# Side-chain swaps in a minibinder for abasic site processing protein

The target is abasic site processing protein from Alphaproteobacteria.

Target sequence: MCGRYAVTLPPDAMATLFGSADRPNLAPRWNVAPTQLAPMVAIGQAGDTRILQARWGLRPAWMAKDPPTGPLFNARGETVADKPSFRTAFARKRCLIPADGFYEWKRDGKQRTPYFIARPDGQPVAFAGLWEAAKDEDGGLLLSMSIVTTAARESFRELHDRFPVVIEPDHWRIWLTASTPPDTLKQLLVPPPDGVMVPRQVSDRVNKVSHDDAECLKPID

Starting binder: MTDEEFVERLAVLVELGIDEAVFESGDTIYLASYDDETEEYIVTYDLEVVLRVSKEEVKDRGVWRRR

Folding the sequences together gives this model.
């Protein structure tokens, strides 16, 4: 389960990285959890690249009133094209979710040890995402998103059996473009090659959702 | 939440084919996820496992509780 991540890229750097004119007021986030707002990148109706805030936890249109369950924070890439909850968003409402990396906890009996999984060079990644738009009670726009996941490579499974789908920069436009064929999109729903993202142990400060500061990333030495 | 309340919410996930969802109860946020290897649903609060139950048990108990 991918349930925590960090995104500390400042607005100007994020705008340059994704080629957007948007400069949202983004504070750095070291401990993003489901239900919280975080940036996503999508192509707008005018064909421009947008950087927008969305709640992590997808709310499909059928969940607008009296939802039978809470928001959907992950979508499994193996079935995302066919599952009723995701297939419309997969077909038409894809996004990129910028991140420094994500956290996972290695279970050893009763112990759970947090690791931060990121590029060795410290550069950001973009997770494959799905989004939905809804109107709130005041007619304002409410955006929600889900992270697409895949089975982890064997080398990672001692830590966890799922991995967020990372879209490489040369595939960002293909992933975001509404008309991209489904079979092309499905080929992207794979874990990154070994060594592209590596785990590093961090302190248990990140265990509490309310802890959202740079100390979450301090290495254990 | 009681174990019975968790199982009732998990039964909805099974019916809808959903593998991961947030369960909200007042101000408390739980995360529900499905483990393919063990064929179990796991519910966590602050990373602590508060329920682990097989998909088969969820189906059996969910059907019983439609009344």
């Amino acid at each position: 389960m991918c349930g925590r991540y960090a995104v500390t890229l400042p607005p100007d750097a994020m705008a340059t990285l994704f080629g957007s004119a948007d400069r949202p007021n983004l504070a750095p986030r070291w401990n993003v959890a489901p239900t919280q707002l975080a940036p996503m990148v999508a192509i707008g109706q005018a064909g421009d690249t947008r950087i927008l805030q969305a709640r992590w936890g997808l709310r499909p249109a059928w969940m607008a009133k009296d939802p039978p369950t809470g928001p959907l924070f992950n979508a499994r890439g193996e079935t995302v094209a066919d599952k009723p909850s995701f297939r419309t968003a997969f077909a038409r409402k894809r996004c990129l979710i910028p991140a420094d990396g994500f956290y996972e906890w290695k279970r050893d009996g009763k112990q759970r040890t947090p690791y931060f999984i990121a590029r060795p060079d410290g550069q950001p990644v973009a997770f494959a995402g799905l989004w939905e738009a809804a109107k709130d009670e005041d007619g304002g726009l409410l955006l929600s998103m889900s992270i697409v996941t895949t089975a982890a490579r064997e080398s990672f499974r001692e830590l966890h059996d799922r991995f967020p789908v990372v879209i490489e920069p040369d595939h960002w436009r293909i992933w975001l473009t509404a008309s991209t064929p489904p079979d092309t999109l499905k080929q992207l729903l794979v874990p990154p090659p070994d060594g592209v993202m590596v785990p590093r142990q961090v302190s248990d400060r990140v265990n509490k959702v309310s802890h959202d500061d740079a100390e979450c990333l301090k290495p254990i030495d | 939440m009681t174990d019975e309340e968790f199982v009732e919410r998990l039964a909805v996930l099974v019916e809808l084919g959903i593998d991961e969802a947030v369960f909200e109860s007042g101000d408390t946020i739980y995360l529900a996820s499905y483990d393919d290897e063990t064929e179990e649903y796991i519910v966590t609060y602050d990373l602590e496992v508060v329920l682990r139950v097989s998909k088969e048990e969820v189906k059996d108990r969910g059907v019983w509780r439609r009344r």

Every structure and binding effect described here is a computational prediction, not a measurement.

## The acidic loop and the first helix

For the F23Y/E37L mutant, predicted binding strength shrinks greatly relative to the starting binder, which remains the working design. The binder's loop residue Glu37 forms a salt bridge with target Arg157, despite lying near the like-charged target Asp161. Leucine removes both the attraction and the repulsion. In the binder's first strand, Phe23 and Tyr23 alike only graze target Thr69, so the lost bridge is the likelier cause, although other salt bridges also shift.

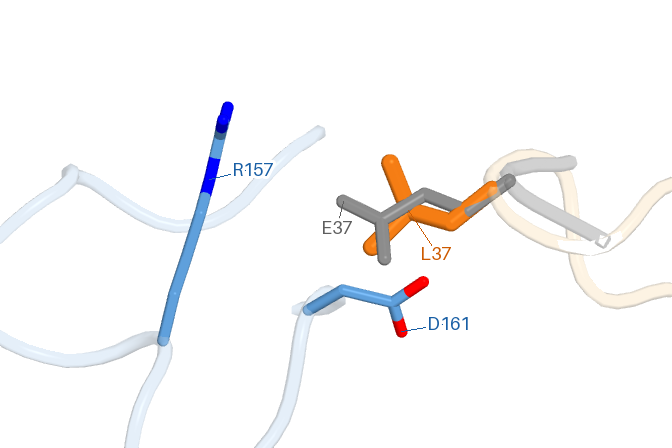
E37L beside target Arg157 and Asp161, with the old side chain gray, the new one orange and target residues blue. Here and below, any dashes link polar atoms that lie close in one sampled model; the discussion ignores those that don't recur across predictions.

The thing to know about V12E/I29V is that it weakens the modelled interaction. Binder position 12, in the first helix, still rests on target Pro68, and position 29, in the second strand, still meets target Thr35. Placing a charged glutamate against the nonpolar proline ring may be the cost.

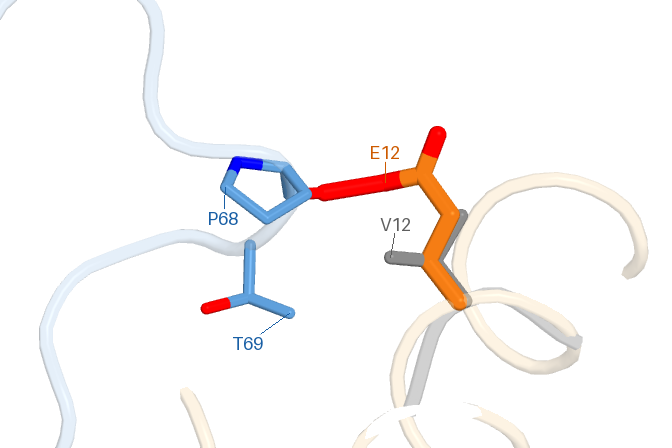
V12E beside target Pro68 and Thr69.

The G17A/E37D mutant is expected to bind less strongly. The binder keeps its backbone hydrogen bond from loop position 17 to target Lys83, and its shorter Asp37 still pairs with target Arg157. These unchanged contacts leave the decline unexplained.

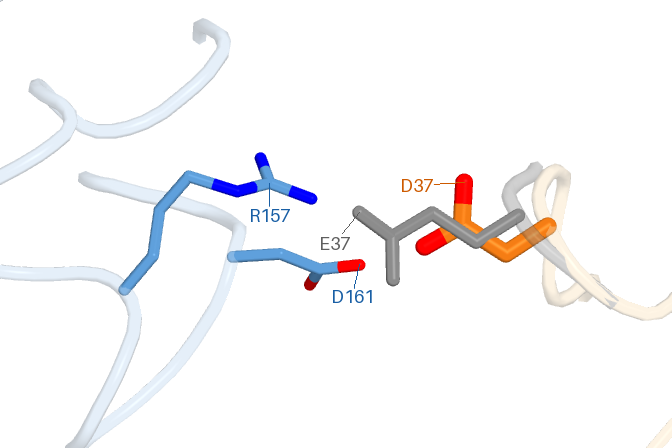
E37D with target Arg157 and Asp161.

In the L13F/E37L mutant, the binder's predicted hold is weaker. Its Phe13 lies against target Thr69 as Leu13 does, while its Leu37 again gives up the bridge to target Arg157. The repetition suggests that the charge matters, though neither mutant tests E37L alone.

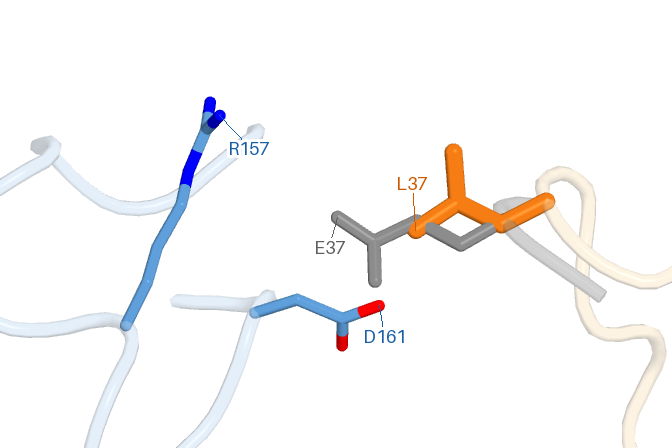
E37L with target Arg157 and Asp161.

## The strands and their flanking loops

In computed binding, the E20D/I29V mutant is improved, and it becomes the working design. Each swap trims one carbon while preserving chemical character. In the binder's first strand, Asp20 keeps the glutamate's contacts with target Phe73 and Asn74 and its bridge to target Arg76; binder Val29 stays on target Thr35. A shorter acid may lose less freedom on binding, but the contacts neither explain the gain nor assign it to one swap.

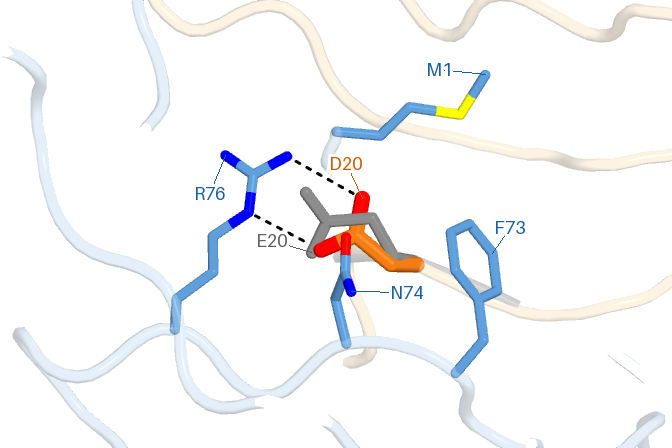
E20D among target Met1, Phe73, Asn74 and Arg76.

D19E/A21G pushes predicted binding sharply downward. In the working design, loop residue Asp19 bridges to target Arg76, and Ala21 brushes the target stretch from Thr69 to Phe73. The mutant cannot be placed reliably on the target, so its contacts are unknown. Glycine may loosen the strand, or the longer acid may fit poorly.

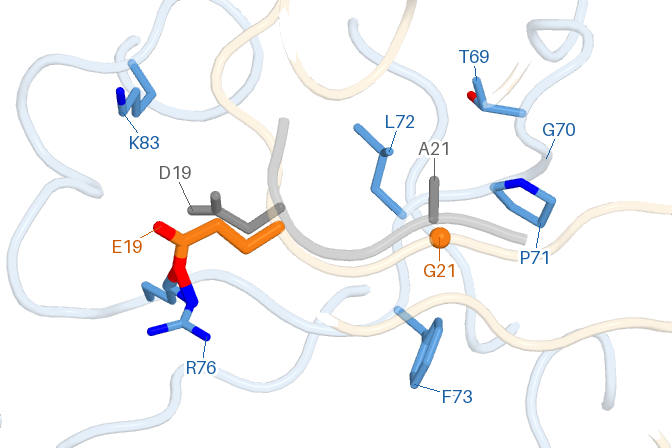
D19E/A21G with target Thr69 through Phe73, Arg76 and Lys83.

For S33A/D35E, in the second strand, the modelled strength of binding shrinks. Binder Ala33 retains serine's contact with target Met1. Binder Glu35 escapes the like charge of target Asp161 that Asp35 faces, but only skims target Arg76. These contacts offer no clear reason for the loss.

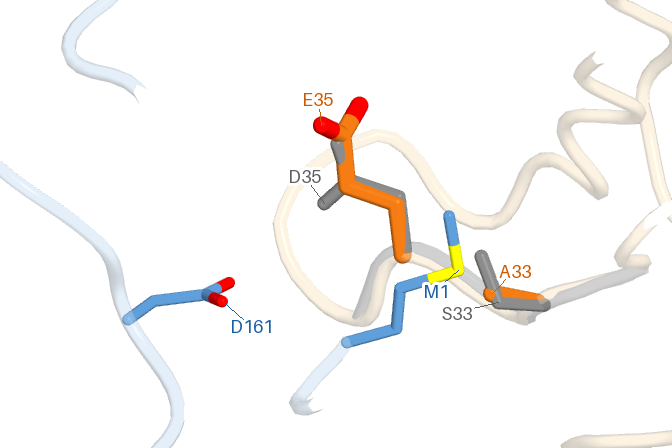
S33A/D35E near target Met1 and Asp161.

The main point about I18F/L31T is that it greatly weakens the predicted interaction. Binder Leu31 spans target Met1, Pro34 and Phe73, whereas the smaller, more polar threonine reaches only Phe73. Binder Ile18 sits against target Leu72, which phenylalanine hardly meets. Both swaps erode hydrophobic packing, a plausible cause, and binder Asp20 also loses its bridge to target Arg76.

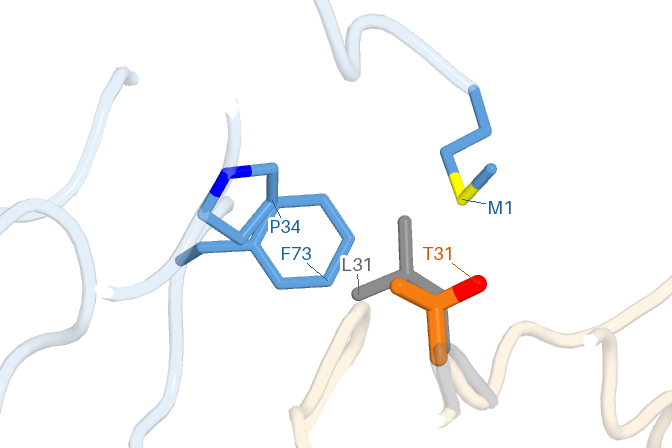
L31T with target Met1, Pro34 and Phe73.

The V22M/D46F mutant is expected to bind far less strongly. Binder Val22 nestles among target Thr35, Pro71 and Phe73, with a backbone hydrogen bond to Pro71, while binder Asp46 pairs with target Arg4. No dependable arrangement emerges for the mutant. Methionine may crowd the backbone pairing, and phenylalanine cannot replace a salt bridge.

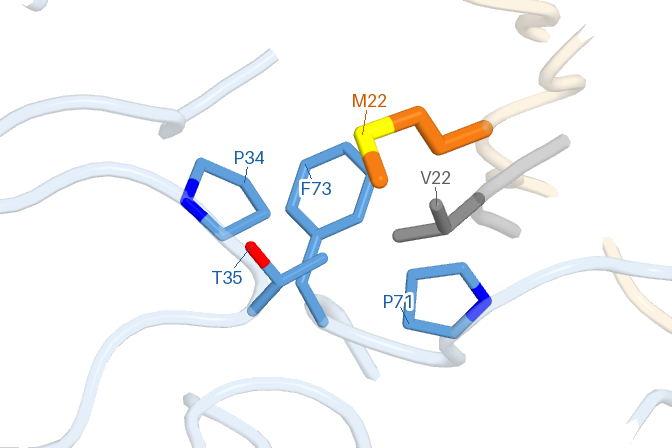
V22M among target Pro34, Thr35, Pro71 and Phe73.

With D20G/L47F, the binder's computed hold is much weaker. Glycine deletes the side chain that binder Asp20 offers to target Arg76, and phenylalanine enlarges binder Leu47, a loop residue lying against target Trp105 and Asn207. Either could be responsible, but the modelled complex is too uncertain to show new contacts.

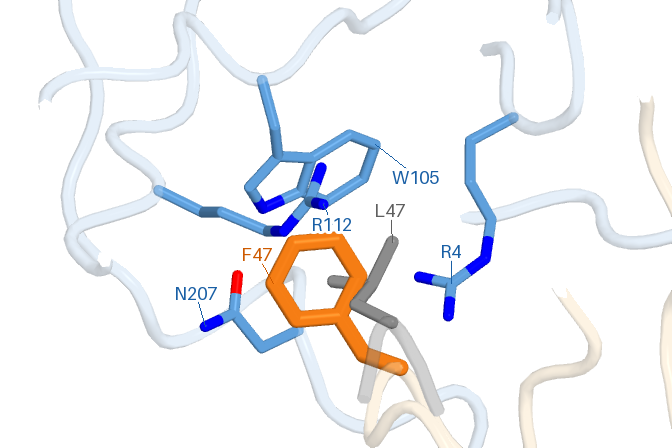
L47F near target Arg4, Trp105, Arg112 and Asn207.

## The helix face at target Pro68

In predicted binding, the V12L/E48V mutant is severely impaired. Binder Leu12 keeps target Pro68 and adds Thr69, but binder Leu16 loses target Trp62 and Pro68. In the fourth strand, valine also removes the bridge from binder Glu48 to target Arg112. These losses may outweigh the added packing.

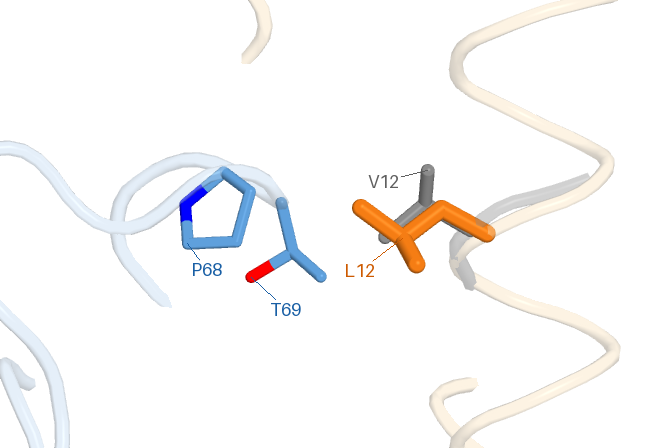
V12L beside target Pro68 and Thr69.

V12T/Y34F moves modelled binding downward. Binder Thr12 still touches target Pro68, and binder Phe34 keeps tyrosine's backbone hydrogen bond to target Arg76. The contacts do not settle the cause, though a hydroxyl may suit the proline ring less well than valine's methyl group does.

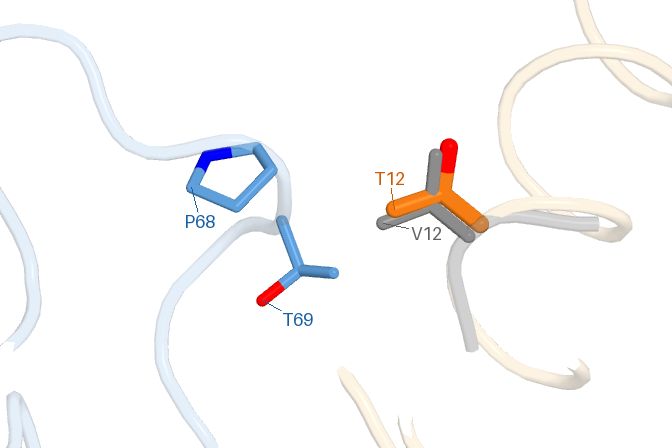
V12T beside target Pro68 and Thr69.

## The first strand and the loop at target Trp105

For E24L/L47H, predicted binding strength falls. Binder position 24 makes only glancing contact before and after. Binder His47 keeps target Trp105 but exchanges Asn207 for Arg4, and its polar ring may suit this site less well than an aliphatic chain.

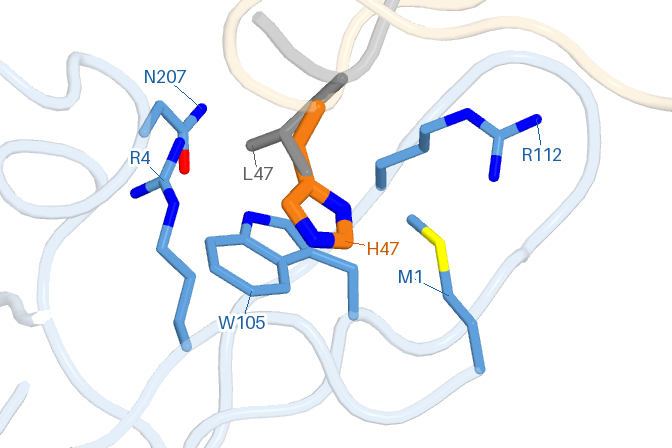
L47H among target Arg4, Trp105, Arg112 and Asn207.

The thing to note about D20E/V22I is that it weakens the computed interaction. Binder Glu20 makes the same contacts as Asp20, and binder Ile22 adds target Pro34 to valine's partners, while binder Leu16 loses target Pro68. Both swaps add a carbon, suggesting that this strand has little room for bulk.

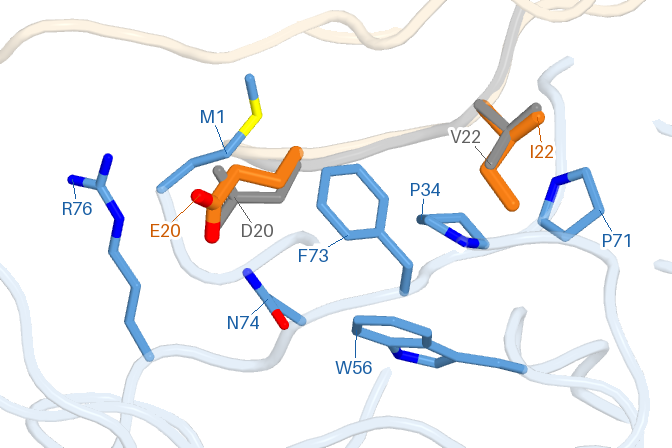
D20E/V22I with target Pro34, Pro71, Phe73, Asn74 and Arg76.

The E24L/E37Y mutant is predicted to bind much less strongly. Binder Leu24 settles on target Pro71, which Glu24 only brushes, but binder Tyr37 forfeits the bridge to target Arg157 and finds no stable partner. As with Leu37, the missing charge is a reasonable suspect.

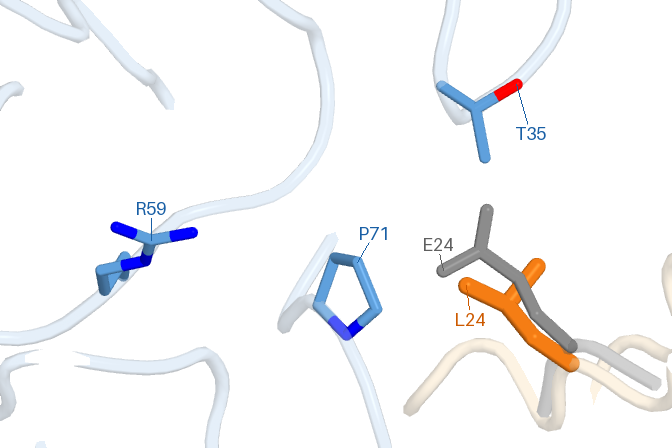
E24L near target Thr35, Arg59 and Pro71.

In the V22A/L47I mutant, the binder's predicted hold is stronger, and both swaps enter the working design. Binder Ala22 gives up valine's contacts with target Thr35 and Phe73, yet keeps its packing and backbone hydrogen bond with Pro71. Binder Ile47 retains target Trp105 and Asn207 and adds Arg112. Elsewhere, binder Asp19 gains a bridge to target Lys83, while binder Leu16 leaves target Trp62 and Pro68. Alanine may seat the strand more easily, or isoleucine may fill its site better; their effects cannot be separated.

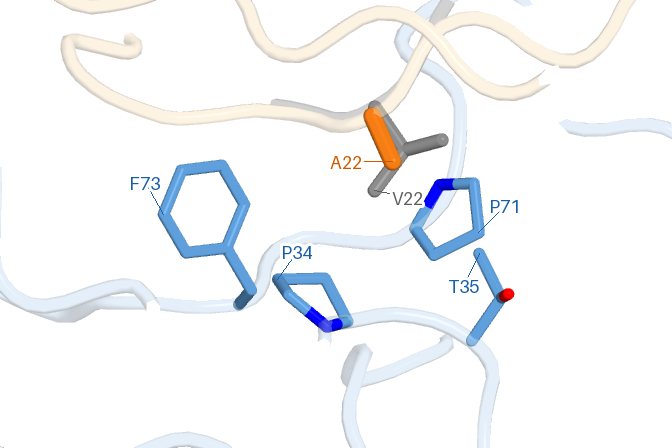
V22A among target Pro34, Thr35, Pro71 and Phe73.

## The whole interface

The best design overall carries E20D/V22A/I29V/L47I and is predicted to bind far better than the starting binder.

Final binder: MTDEEFVERLAVLVELGIDDAAFESGDTVYLASYDDETEEYIVTYDIEVVLRVSKEEVKDRGVWRRR

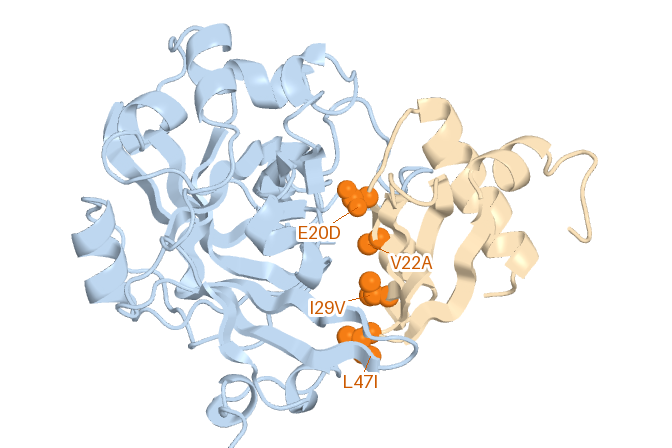
The final complex, with the target pale blue, the binder pale orange and the side chains that differ from the start as orange spheres.

The predictions favor a compact first strand that hydrogen-bonds to the backbone of target Pro71, with aspartate at binder position 20 and alanine at 22. Around it they favor aliphatic binder residues: Val12 on target Pro68, Ile18 on target Leu72, Val29 on target Thr35, Leu31 across target Met1, Pro34 and Phe73, and Ile47 on target Trp105. They also favor acids facing the target's basic residues, notably binder Asp19 at target Arg76 and Lys83, and binder Glu37 at target Arg157.

They disfavor uncharged residues at binder position 37, glycine in the first strand, extra bulk at 22, aromatic rings at 47, and polar side chains at 12 or 31. Because every mutant carries two swaps, each preference for a single position remains an inference.